# Side-chain replacements in a nanobody interface with a HEPN domain-containing protein

The target was a HEPN domain-containing protein from *Segatella*, possibly shown here as a single domain.

Target sequence: MKNGYVETAANRLYYAAYYAVSALLISYKYEASTHNGVIQMFGKVFLRNNIIDKKYGKTFNQLFSLRLTGDYEDRHILDMETEVLPLVEPAKELIDLVSEMAKKQLKELTL

Starting nanobody sequence: DVQLQASGGGSVQAGGSLRLSCVASQNLSSNYIMGWYRQVPGSQRERVALIFGVTINYAGSVEGRFTISRDNAKNSIYLQMNNLKPEDSAVYYCRAVRDEEYWGQGTQVTVSS

Co-folded model of the target and the binder:
């Protein structure tokens, strides 16, 4: 039972970041419709051009790695203390940053 | 294909001001990252300021003295440079990037003591 909560927590953390980054890309009129597409476009636009610190790209890739994927994805066993909890604060920082940037950009588009 | 033309450089004494202009050959939307870089002979180009939609970043050495701005109607960005110092002397280049990277011709800024 507790292992199921670990995987659920990891998924929720990743998807929160994924939707925040996706909103940022949309606010700047970029399109990406797959998880890998969002990661690549975030890197190309915001990280390579030093708009956002590369540490946030590392956080996003780590969260993506926690996501269940592939043919045997239900066999990935996550450890809460060593794999998920250390990412909670970095993920919150990433989400807060990109969400605030997206909100400011969307406000400009509606004006 | 985008062409950028930078202008507004010149010679001023320390403490003076200059305003650089960069005009794009076509309408650049908010999804272009635009900015100013500068280069002293023998060194690499360094970032001075970037503007991307509502996001603006400055190099620490110019923050509080320089202001980047954008006029979409004129397809232009500007760099207002106040309280200029001799170490600000350089060739200033504007840059635009979306899928490909475009650079303007440099404009010389010379600040004398």
């Amino acid at each position: 039972m507790k292992n199921g909560y670990v995987e659920t927590a990891a998924n929720r953390l990743y998807y929160a970041a994924y939707y925040a980054v996706s909103a940022l890309l949309i606010s700047y009129k970029y399109e990406a419709s797959t998880h890998n597409g969002v990661i690549q476009m975030f890197g190309k636009v915001f990280l390579r051009n030093n708009i956002i610190d590369k540490k946030y790209g590392k956080t996003f890739n780590q969260l993506f790695s926690l996501r269940l994927t592939g043919d045997y994805e239900d066999r990935h066993i996550l450890d809460m203390e060593t794999e998920v909890l250390p990412l909670v604060e970095p993920a919150k920082e990433l989400i807060d940053l990109v969400s605030e940037m997206a909100k400011k950009q969307l406000k400009e588009l509606t004006l | 294909d985008v062409q950028l033309q930078a202008s507004g450089g010149g010679s001023v004494q320390a403490g003076g001001s200059l305003r650089l202009s960069c005009v794009a050959s076509q309408n650049l939307s908010s999804n272009y990252i635009m900015g100013w870089y500068r280069q002293v002979p023998g060194s690499q180009r360094e970032r001075v300021a970037l503007i991307f939609g509502v996001t603006i970043n400055y190099a620490g050495s110019v923050e509080g003295r320089f202001t980047i701005s954008r006029d979409n109607a004129k397809n232009s960005i500007y760099l207002q440079m106040n309280n200029l110092k001799p170490e600000d002397s350089a060739v200033y280049y504007c840059r635009a990037v979306r899928d490909e990277e475009y650079w303007g011709q440099g404009t010389q800024v010379t600040v004398s003591s």

The structures and binding effects below were all computed by a prediction model, not measured, and may not reflect real binding. Residues are numbered sequentially along each chain.

## The CDR2 tip and the CDR1 loop

The first mutant carried V54P. In the starting nanobody, Val54 in CDR2 packed on target residues Lys104, Gln105 and Glu108, and its backbone hydrogen-bonded to Gln105. The V54P variant's affinity was predicted to rise above that of the start, and it became the incumbent. Pro54 still packed on Lys104 and Gln105 but lost the backbone bond, while binder residues Ser30 and Asn31 gained hydrogen bonds to Gln105. Proline's restricted backbone may have suited this turn.

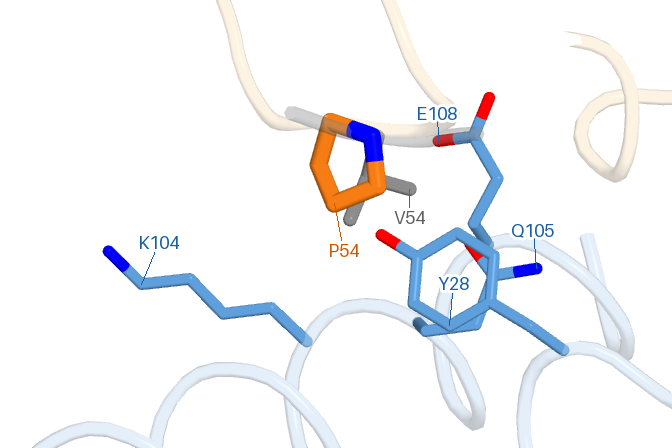
Close-up of V54P, with the old side chain in gray, the new one in orange and target residues Tyr28, Lys104, Gln105 and Glu108 in blue. Here and below, any dashes link polar atoms that lie close in one sampled model; the discussion ignores those that don't recur across predictions.

The next mutant combined S30P and I33V, both in CDR1. Ser30 had hydrogen-bonded to target Gln105, and Ile33 had packed on Asn49 and Ile51. The likely effect of the pair was weaker predicted binding, so the incumbent stayed. Pro30 packed on target Lys29 and Leu109 but could not replace the serine hydroxyl's hydrogen bond, a probable cost. Val33 kept both of its neighbors, and the separate effects were not resolved.

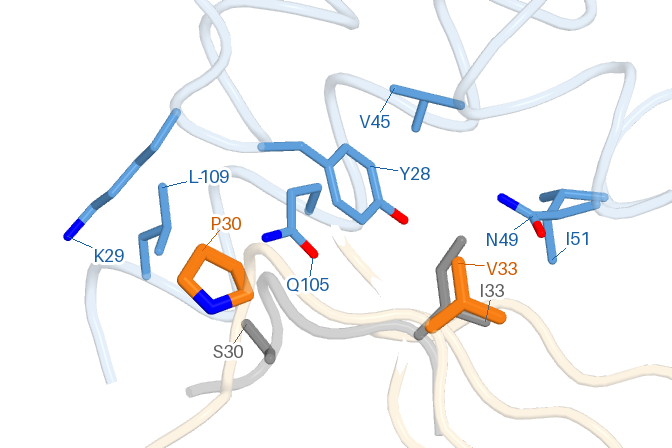
Close-up of S30P and I33V, with target residues Tyr28, Lys29, Val45, Asn49, Ile51, Gln105 and Leu109.

S30E was then paired with F52I. Ser30 offered the same bond to Gln105; Phe52, in CDR2, packed on target Tyr28, Val45, Phe46 and Ile51, and its backbone hydrogen-bonded to Tyr28. Relative to the incumbent, this mutant was predicted to bind far worse, and it was dropped. The model gave no reliable placement for either new side chain. Isoleucine lacks the aromatic ring that filled the nonpolar site, which may have contributed, as may a negative charge near Glu108.

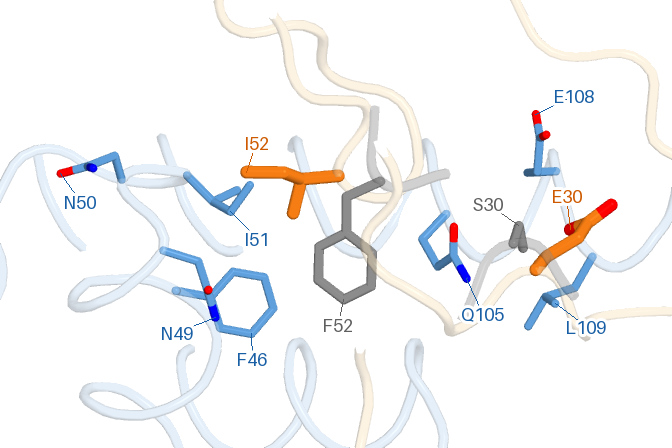
Close-up of S30E and F52I, with the variant laid onto the earlier design's pose and target residues Phe46, Asn49, Asn50, Ile51, Gln105, Glu108 and Leu109.

## CDR3 arginines and their CDR2 and CDR1 neighbors

The following mutant held L50I in CDR2 and R98Y in CDR3. Leu50 packed on target Ile51, whereas the side chain of Arg98 hydrogen-bonded to the backbones of Tyr28 and Lys29 and packed on Tyr30. Where both replacements were made, the binder's predicted affinity slipped, and the incumbent was retained. Ile50 still met Ile51 and Tyr98 still packed on Tyr30, but the arginine's hydrogen bonds were gone. That loss may explain the decline, although the pair was not separated.

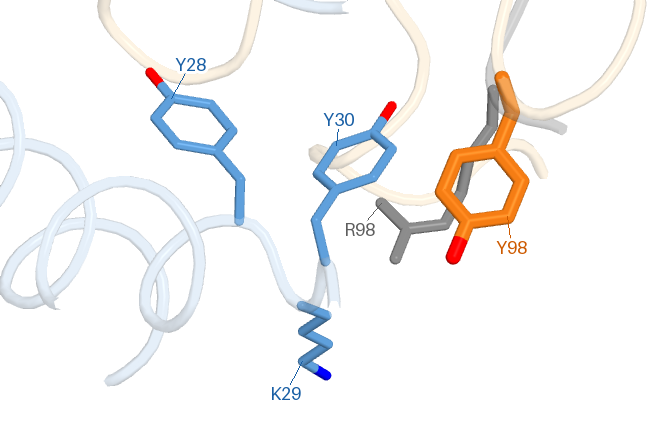
Close-up of R98Y, with target residues Tyr28, Lys29 and Tyr30.

P54L and R98A came together in another mutant. Pro54 packed on target Lys104 and Gln105, and Arg98 made the backbone bonds just described. With both swapped in, the binder ended up much weaker by prediction, leaving the incumbent in place. Neither new residue could be positioned with confidence. Alanine is too small and nonpolar to do the arginine's work, a plausible part of the loss, but leucine's share was unknown.

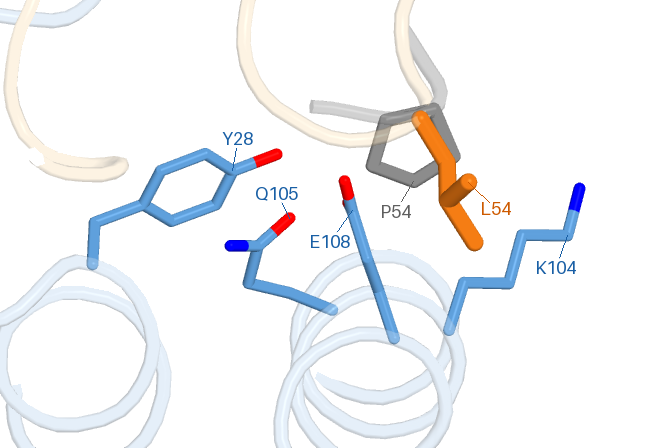
Close-up of P54L, with target residues Tyr28, Lys104, Gln105 and Glu108.

In the P54Y and R95M mutant, the proline had the same packing role, while Arg95 in CDR3 had only slight contact with target Asn49. With these replacements in place, predicted binding to the target was far weaker than for the incumbent, which was kept. The new contacts could not be modelled dependably. Tyrosine is much bulkier than proline and may have crowded the CDR2 tip, but R95M could also have contributed.

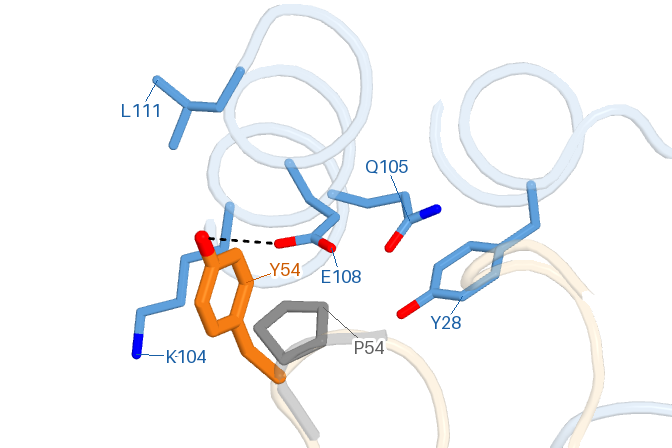
Close-up of P54Y, with target residues Tyr28, Lys104, Gln105, Glu108 and Leu111.

Another mutant joined S30R to R98Q, replacing the serine that bonded to Gln105 and the arginine that held the Tyr28 and Lys29 backbones. Its affinity probably sank below the incumbent's, according to the model, and the pair was not carried forward. Arg30 packed on target Lys29 and Leu109 but brought like charges together at Lys29, while Gln98 only grazed Tyr30. Charge repulsion and the lost backbone bonds were both possible causes.

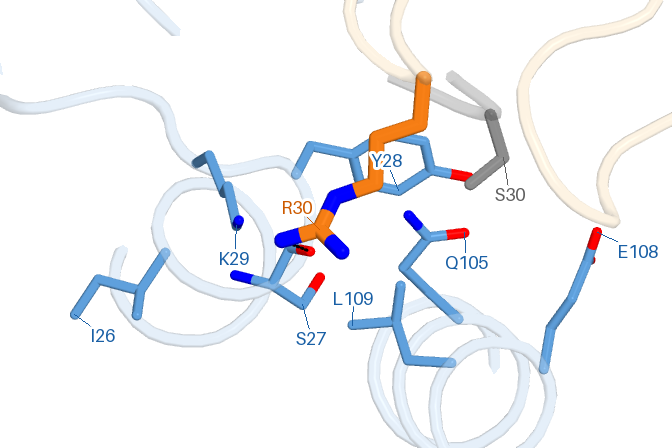
Close-up of S30R, with target residues Ile26, Ser27, Tyr28, Lys29, Gln105, Glu108 and Leu109.

N31A was tried with R95Y. Asn31 in CDR1 packed on target Lys29 and hydrogen-bonded to Gln105; Arg95 made its marginal contact with Asn49. The likely effect was much weaker predicted binding, and the incumbent stood. No dependable new contacts were available to explain this. Alanine offers neither asparagine's polar group nor its size, which may have mattered.

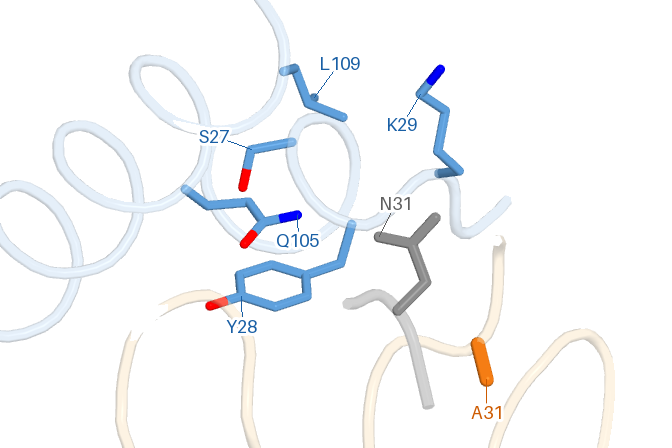
Close-up of N31A, with target residues Ser27, Tyr28, Lys29, Gln105 and Leu109.

## The CDR2 aromatic residue and the CDR1 loop

F52W was made alone, replacing the phenylalanine that packed on target Tyr28, Val45, Phe46 and Ile51. Relative to the incumbent, F52W was predicted to bind far worse, so Phe52 was kept. The model could not settle the tryptophan's position. Because the replacement stood alone, the loss belonged to it: tryptophan keeps aromaticity but is larger, suggesting that the site had little room to spare.

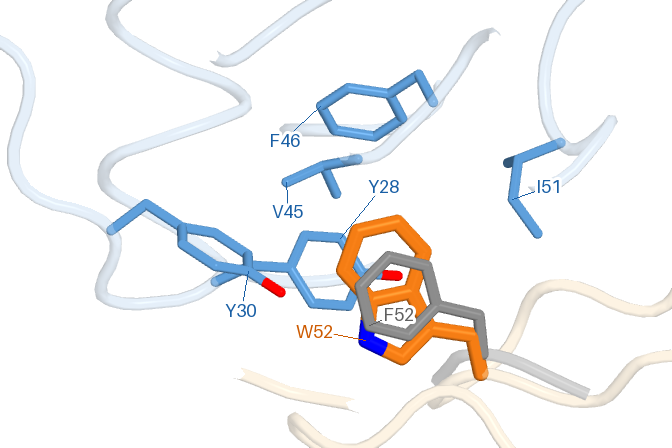
Close-up of F52W, with target residues Tyr28, Tyr30, Val45, Phe46 and Ile51.

I33T and P54H followed as a pair. Ile33 packed on target Asn49 and Ile51, and Pro54 on Lys104 and Gln105. Where these replacements were made, the binder's affinity was predicted to slip a long way, and the incumbent remained. Neither new side chain had a trustworthy placement. Threonine is more polar than isoleucine and so less suited to Ile51, but the histidine may have been equally to blame.

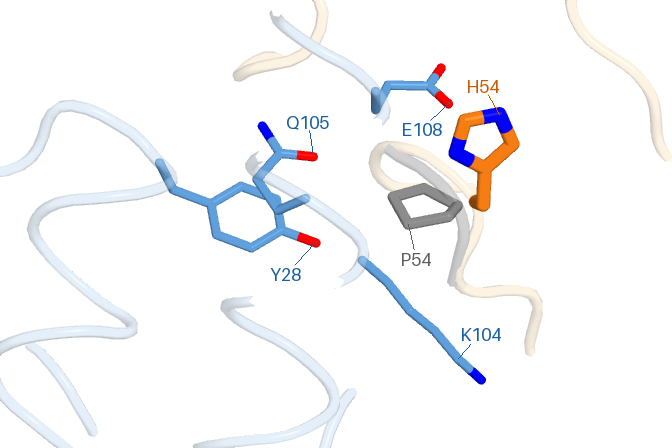
Close-up of P54H, with the variant laid onto the earlier design's pose and target residues Tyr28, Lys104, Gln105 and Glu108.

A CDR1 mutant carried S30H and N31F, at two positions that each hydrogen-bonded to target Gln105; Asn31 also packed on Lys29. With both swapped in, the binder ended up far weaker by prediction, and the incumbent was unchanged. The model left the new contacts unresolved. Both side chains are considerably larger than those they replaced, so crowding was a possible reason.

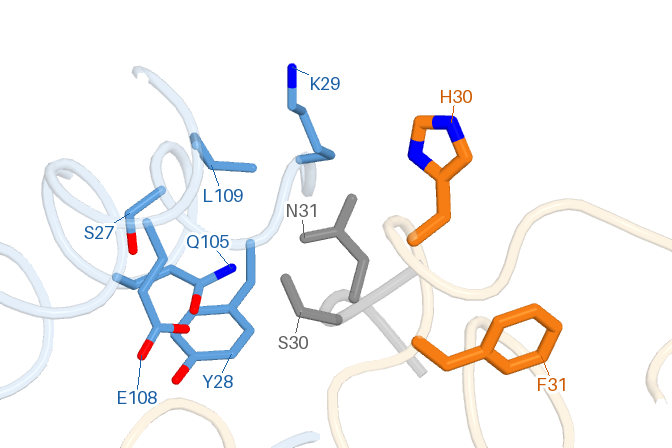
Close-up of S30H and N31F, with target residues Ser27, Tyr28, Lys29, Gln105, Glu108 and Leu109.

N31E was paired with R95Y, removing the Asn31 contacts with Lys29 and Gln105 and Arg95's slight touch on Asn49. With these in place, predicted binding was about the same as for the incumbent, which was not displaced. Glu31 packed on target Lys29 and formed a salt bridge with it, and opposite charges may have offset the lost hydrogen bond. Tyr95 still only brushed Asn49.

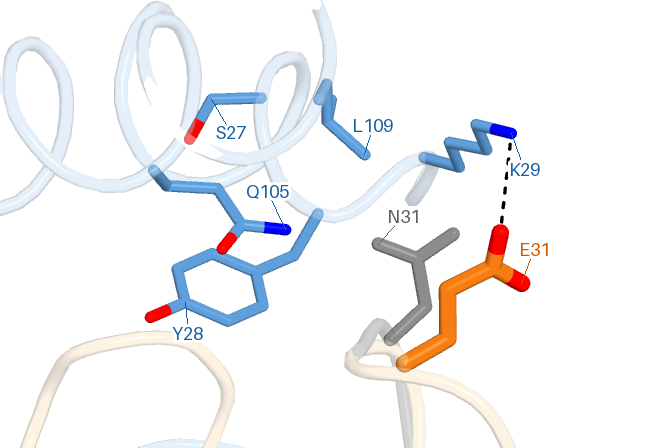
Close-up of N31E, with target residues Ser27, Tyr28, Lys29, Gln105 and Leu109.

S30R returned, this time with R98V. Ser30's bond to Gln105 and Arg98's bonds to the Tyr28 and Lys29 backbones were again at stake. The mutant's affinity was predicted to sink far below the incumbent's, and it was set aside. Its contacts could not be assigned reliably, but valine cannot form the arginine's side-chain hydrogen bonds, a likely contributor.

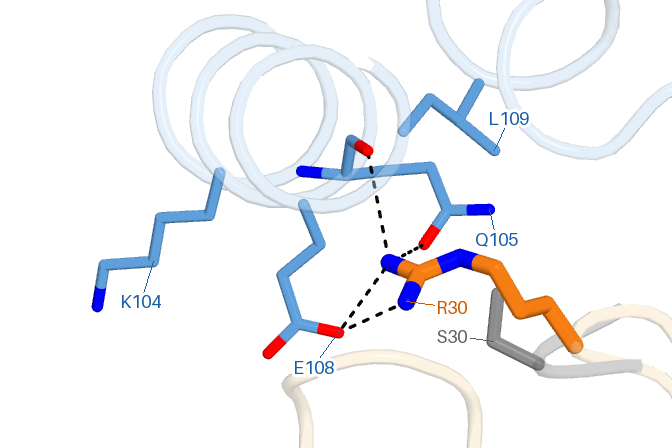
Close-up of S30R, with target residues Lys104, Gln105, Glu108 and Leu109.

S30N was combined with G53R in CDR2. Ser30 bonded to Gln105, while Gly53 made only light contact with target Tyr28, Gln105 and Glu108. The likely effect was weaker predicted binding, and the incumbent held. Arg53 gained a salt bridge with Glu108 and a backbone hydrogen bond to Tyr28, but Phe52 lost its own backbone bond there and Ile33 no longer packed on Ile51. The new charge pairing apparently did not repay those losses.

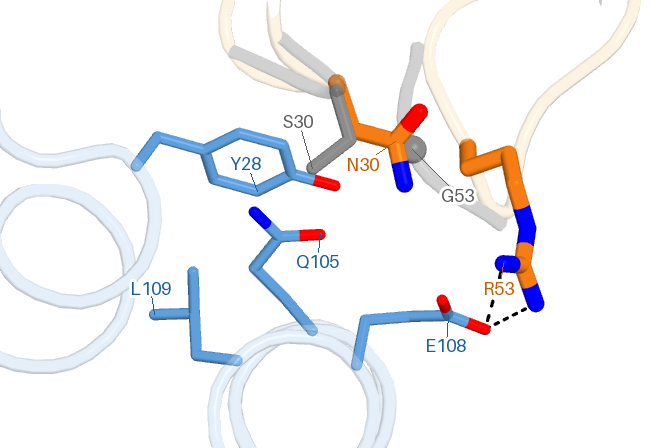
Close-up of S30N and G53R, with target residues Tyr28, Gln105, Glu108 and Leu109.

## CDR1, CDR2 and CDR3 around Tyr28 and Asn49

The next mutant held N31I and V97E. Asn31 packed on target Lys29 and bonded to Gln105; Val97 in CDR3 scarcely met Asn49. Relative to the incumbent, this pair was predicted to bind better, and it became the new incumbent. Ile31 packed on Tyr28 and Lys29, Glu97 formed a salt bridge with target Arg48, and the binder's Arg47 gained contacts with Asn49. Added nonpolar contact and charge pairing may both have helped, but their shares were not separated.

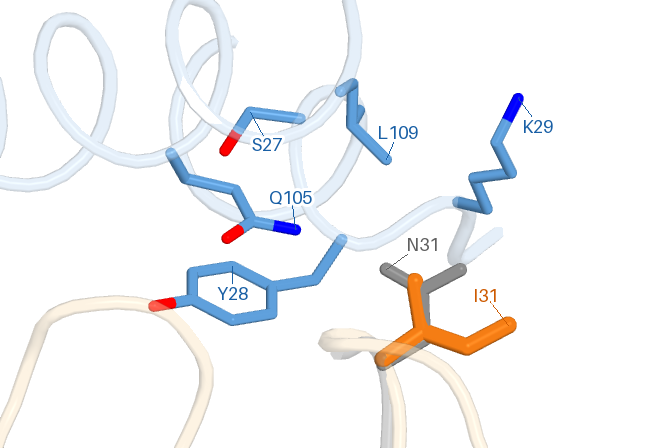
Close-up of N31I, with target residues Ser27, Tyr28, Lys29, Gln105 and Leu109.

L50N and P54L were introduced together. Leu50 lightly touched target Asn49 and Ile51, and Pro54 packed on Lys104, Gln105 and Glu108. Where they were made, the binder's predicted affinity slipped sharply, and the incumbent was kept. Asn50 hydrogen-bonded to the Asn49 backbone, but Leu54 packed only on Lys104, and binder Asn57 lost its bond to the backbone of target Asn50. The reduced CDR2 contact was a plausible cause.

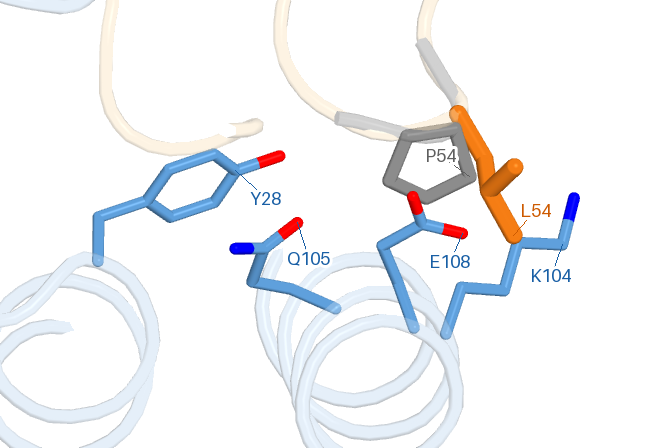
Close-up of P54L, with target residues Tyr28, Lys104, Gln105 and Glu108.

T55V in CDR2 was joined by E97D in CDR3. Thr55 lightly touched target Tyr28, Ile51 and Met101, while Glu97 held the salt bridge with Arg48. With both swapped in, the binder ended up stronger by prediction and replaced the incumbent. Val55 kept the same light contacts, and Asp97 had no steady one. Valine's nonpolar side chain may have suited Ile51 and Met101 better, but the contacts did not fully explain the gain.

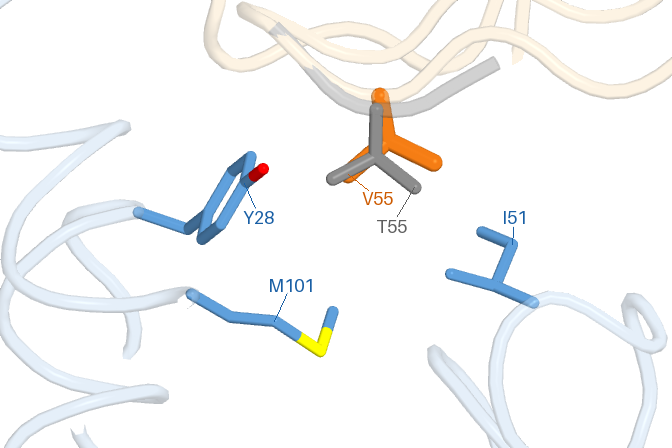
Close-up of T55V, with target residues Tyr28, Ile51 and Met101.

N57G and R98T removed two side chains that bonded to the target's backbone: Asn57 at Asn50, and Arg98 at Tyr28 and Lys29, where it also packed on Tyr30. With these replacements, predicted binding was far weaker than for the incumbent, which stayed. Neither new residue kept a steady target contact. A salt bridge from binder Arg70 to Glu108 apparently did not compensate for the lost hydrogen bonds.

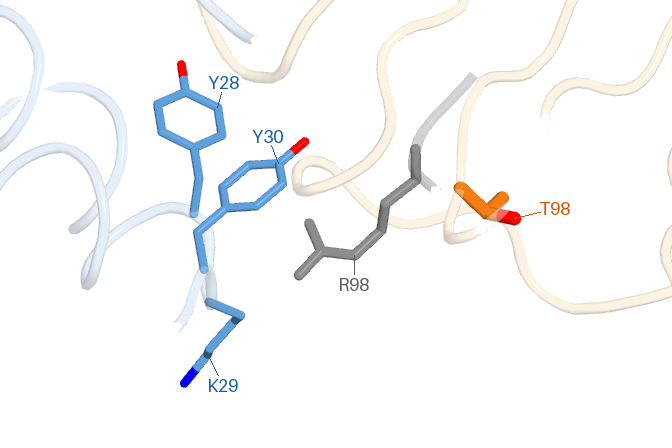
Close-up of R98T, with target residues Tyr28, Lys29 and Tyr30.

S30T was paired with V55L. Ser30 bonded to Gln105 and packed on Glu108, while Val55 lightly touched Tyr28, Ile51 and Met101. The mutant's affinity was predicted to sink below the incumbent's, and neither replacement was retained. Thr30 kept the hydrogen bond but not the Glu108 packing, and Leu55 packed on Met101. The extra bulk at both positions may have been unfavorable.

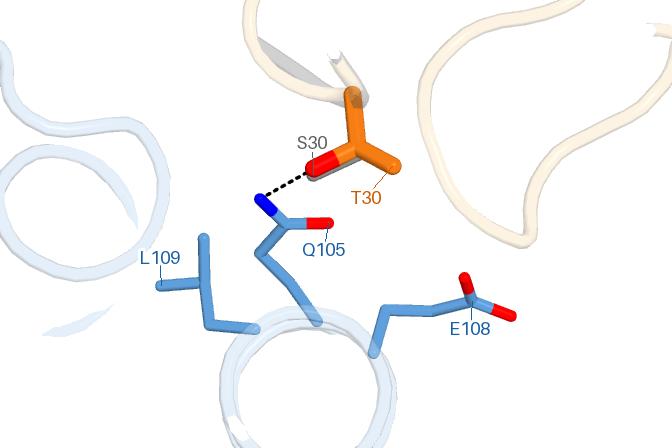
Close-up of S30T, with target residues Gln105, Glu108 and Leu109.

The overall best design therefore combined N31I, V54P, T55V and V97D, and was predicted to bind far more strongly than the start.

Final nanobody sequence: DVQLQASGGGSVQAGGSLRLSCVASQNLSSIYIMGWYRQVPGSQRERVALIFGPVINYAGSVEGRFTISRDNAKNSIYLQMNNLKPEDSAVYYCRADRDEEYWGQGTQVTVSS

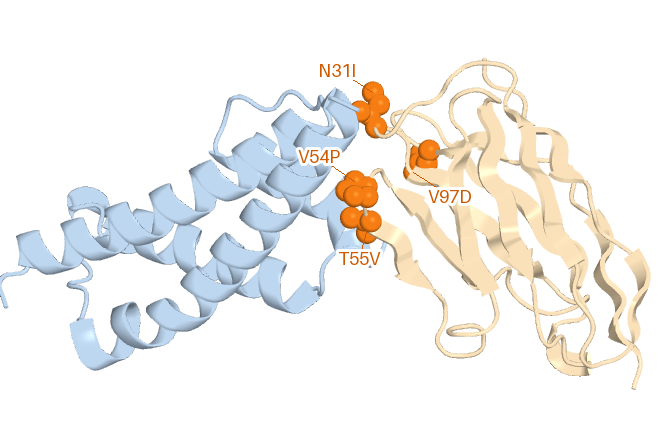
The whole final complex, with the target in pale blue, the binder in pale orange and the side chains that differ from the start as orange spheres.

## What this target wants from a binder

The predictions favored an aromatic side chain of phenylalanine's size at position 52, set among target Tyr28, Val45, Phe46 and Ile51. Tryptophan alone was strongly unfavorable there, and isoleucine fared badly in a pair. At position 54 they favored compact proline against Lys104, Gln105 and Glu108; leucine, tyrosine and histidine all accompanied large losses, though always with a second replacement.

Arg98 appeared to be an anchor through its bonds to the Tyr28 and Lys29 backbones. Every replacement tried there came with weaker predicted binding, but never alone. Asn57, bonded to the Asn50 backbone, looked worth keeping on thinner evidence. Small, polar Ser30 was likewise favored beside Gln105 and Glu108, since no mutant that changed it improved.

Position 31 was more permissive: isoleucine appeared in an improved pair, and glutamate in one that stayed level. Valine at 55 was also favored within a pair, whereas leucine there was not. The acidic residues at 97 came with gains, but the salt bridge to Arg48 was not essential to the last of them. Overall, the predictions advised against bulk at the CDR2 tip, positive charge at position 30 near Lys29, and the loss of side chains that bond to the target's backbone.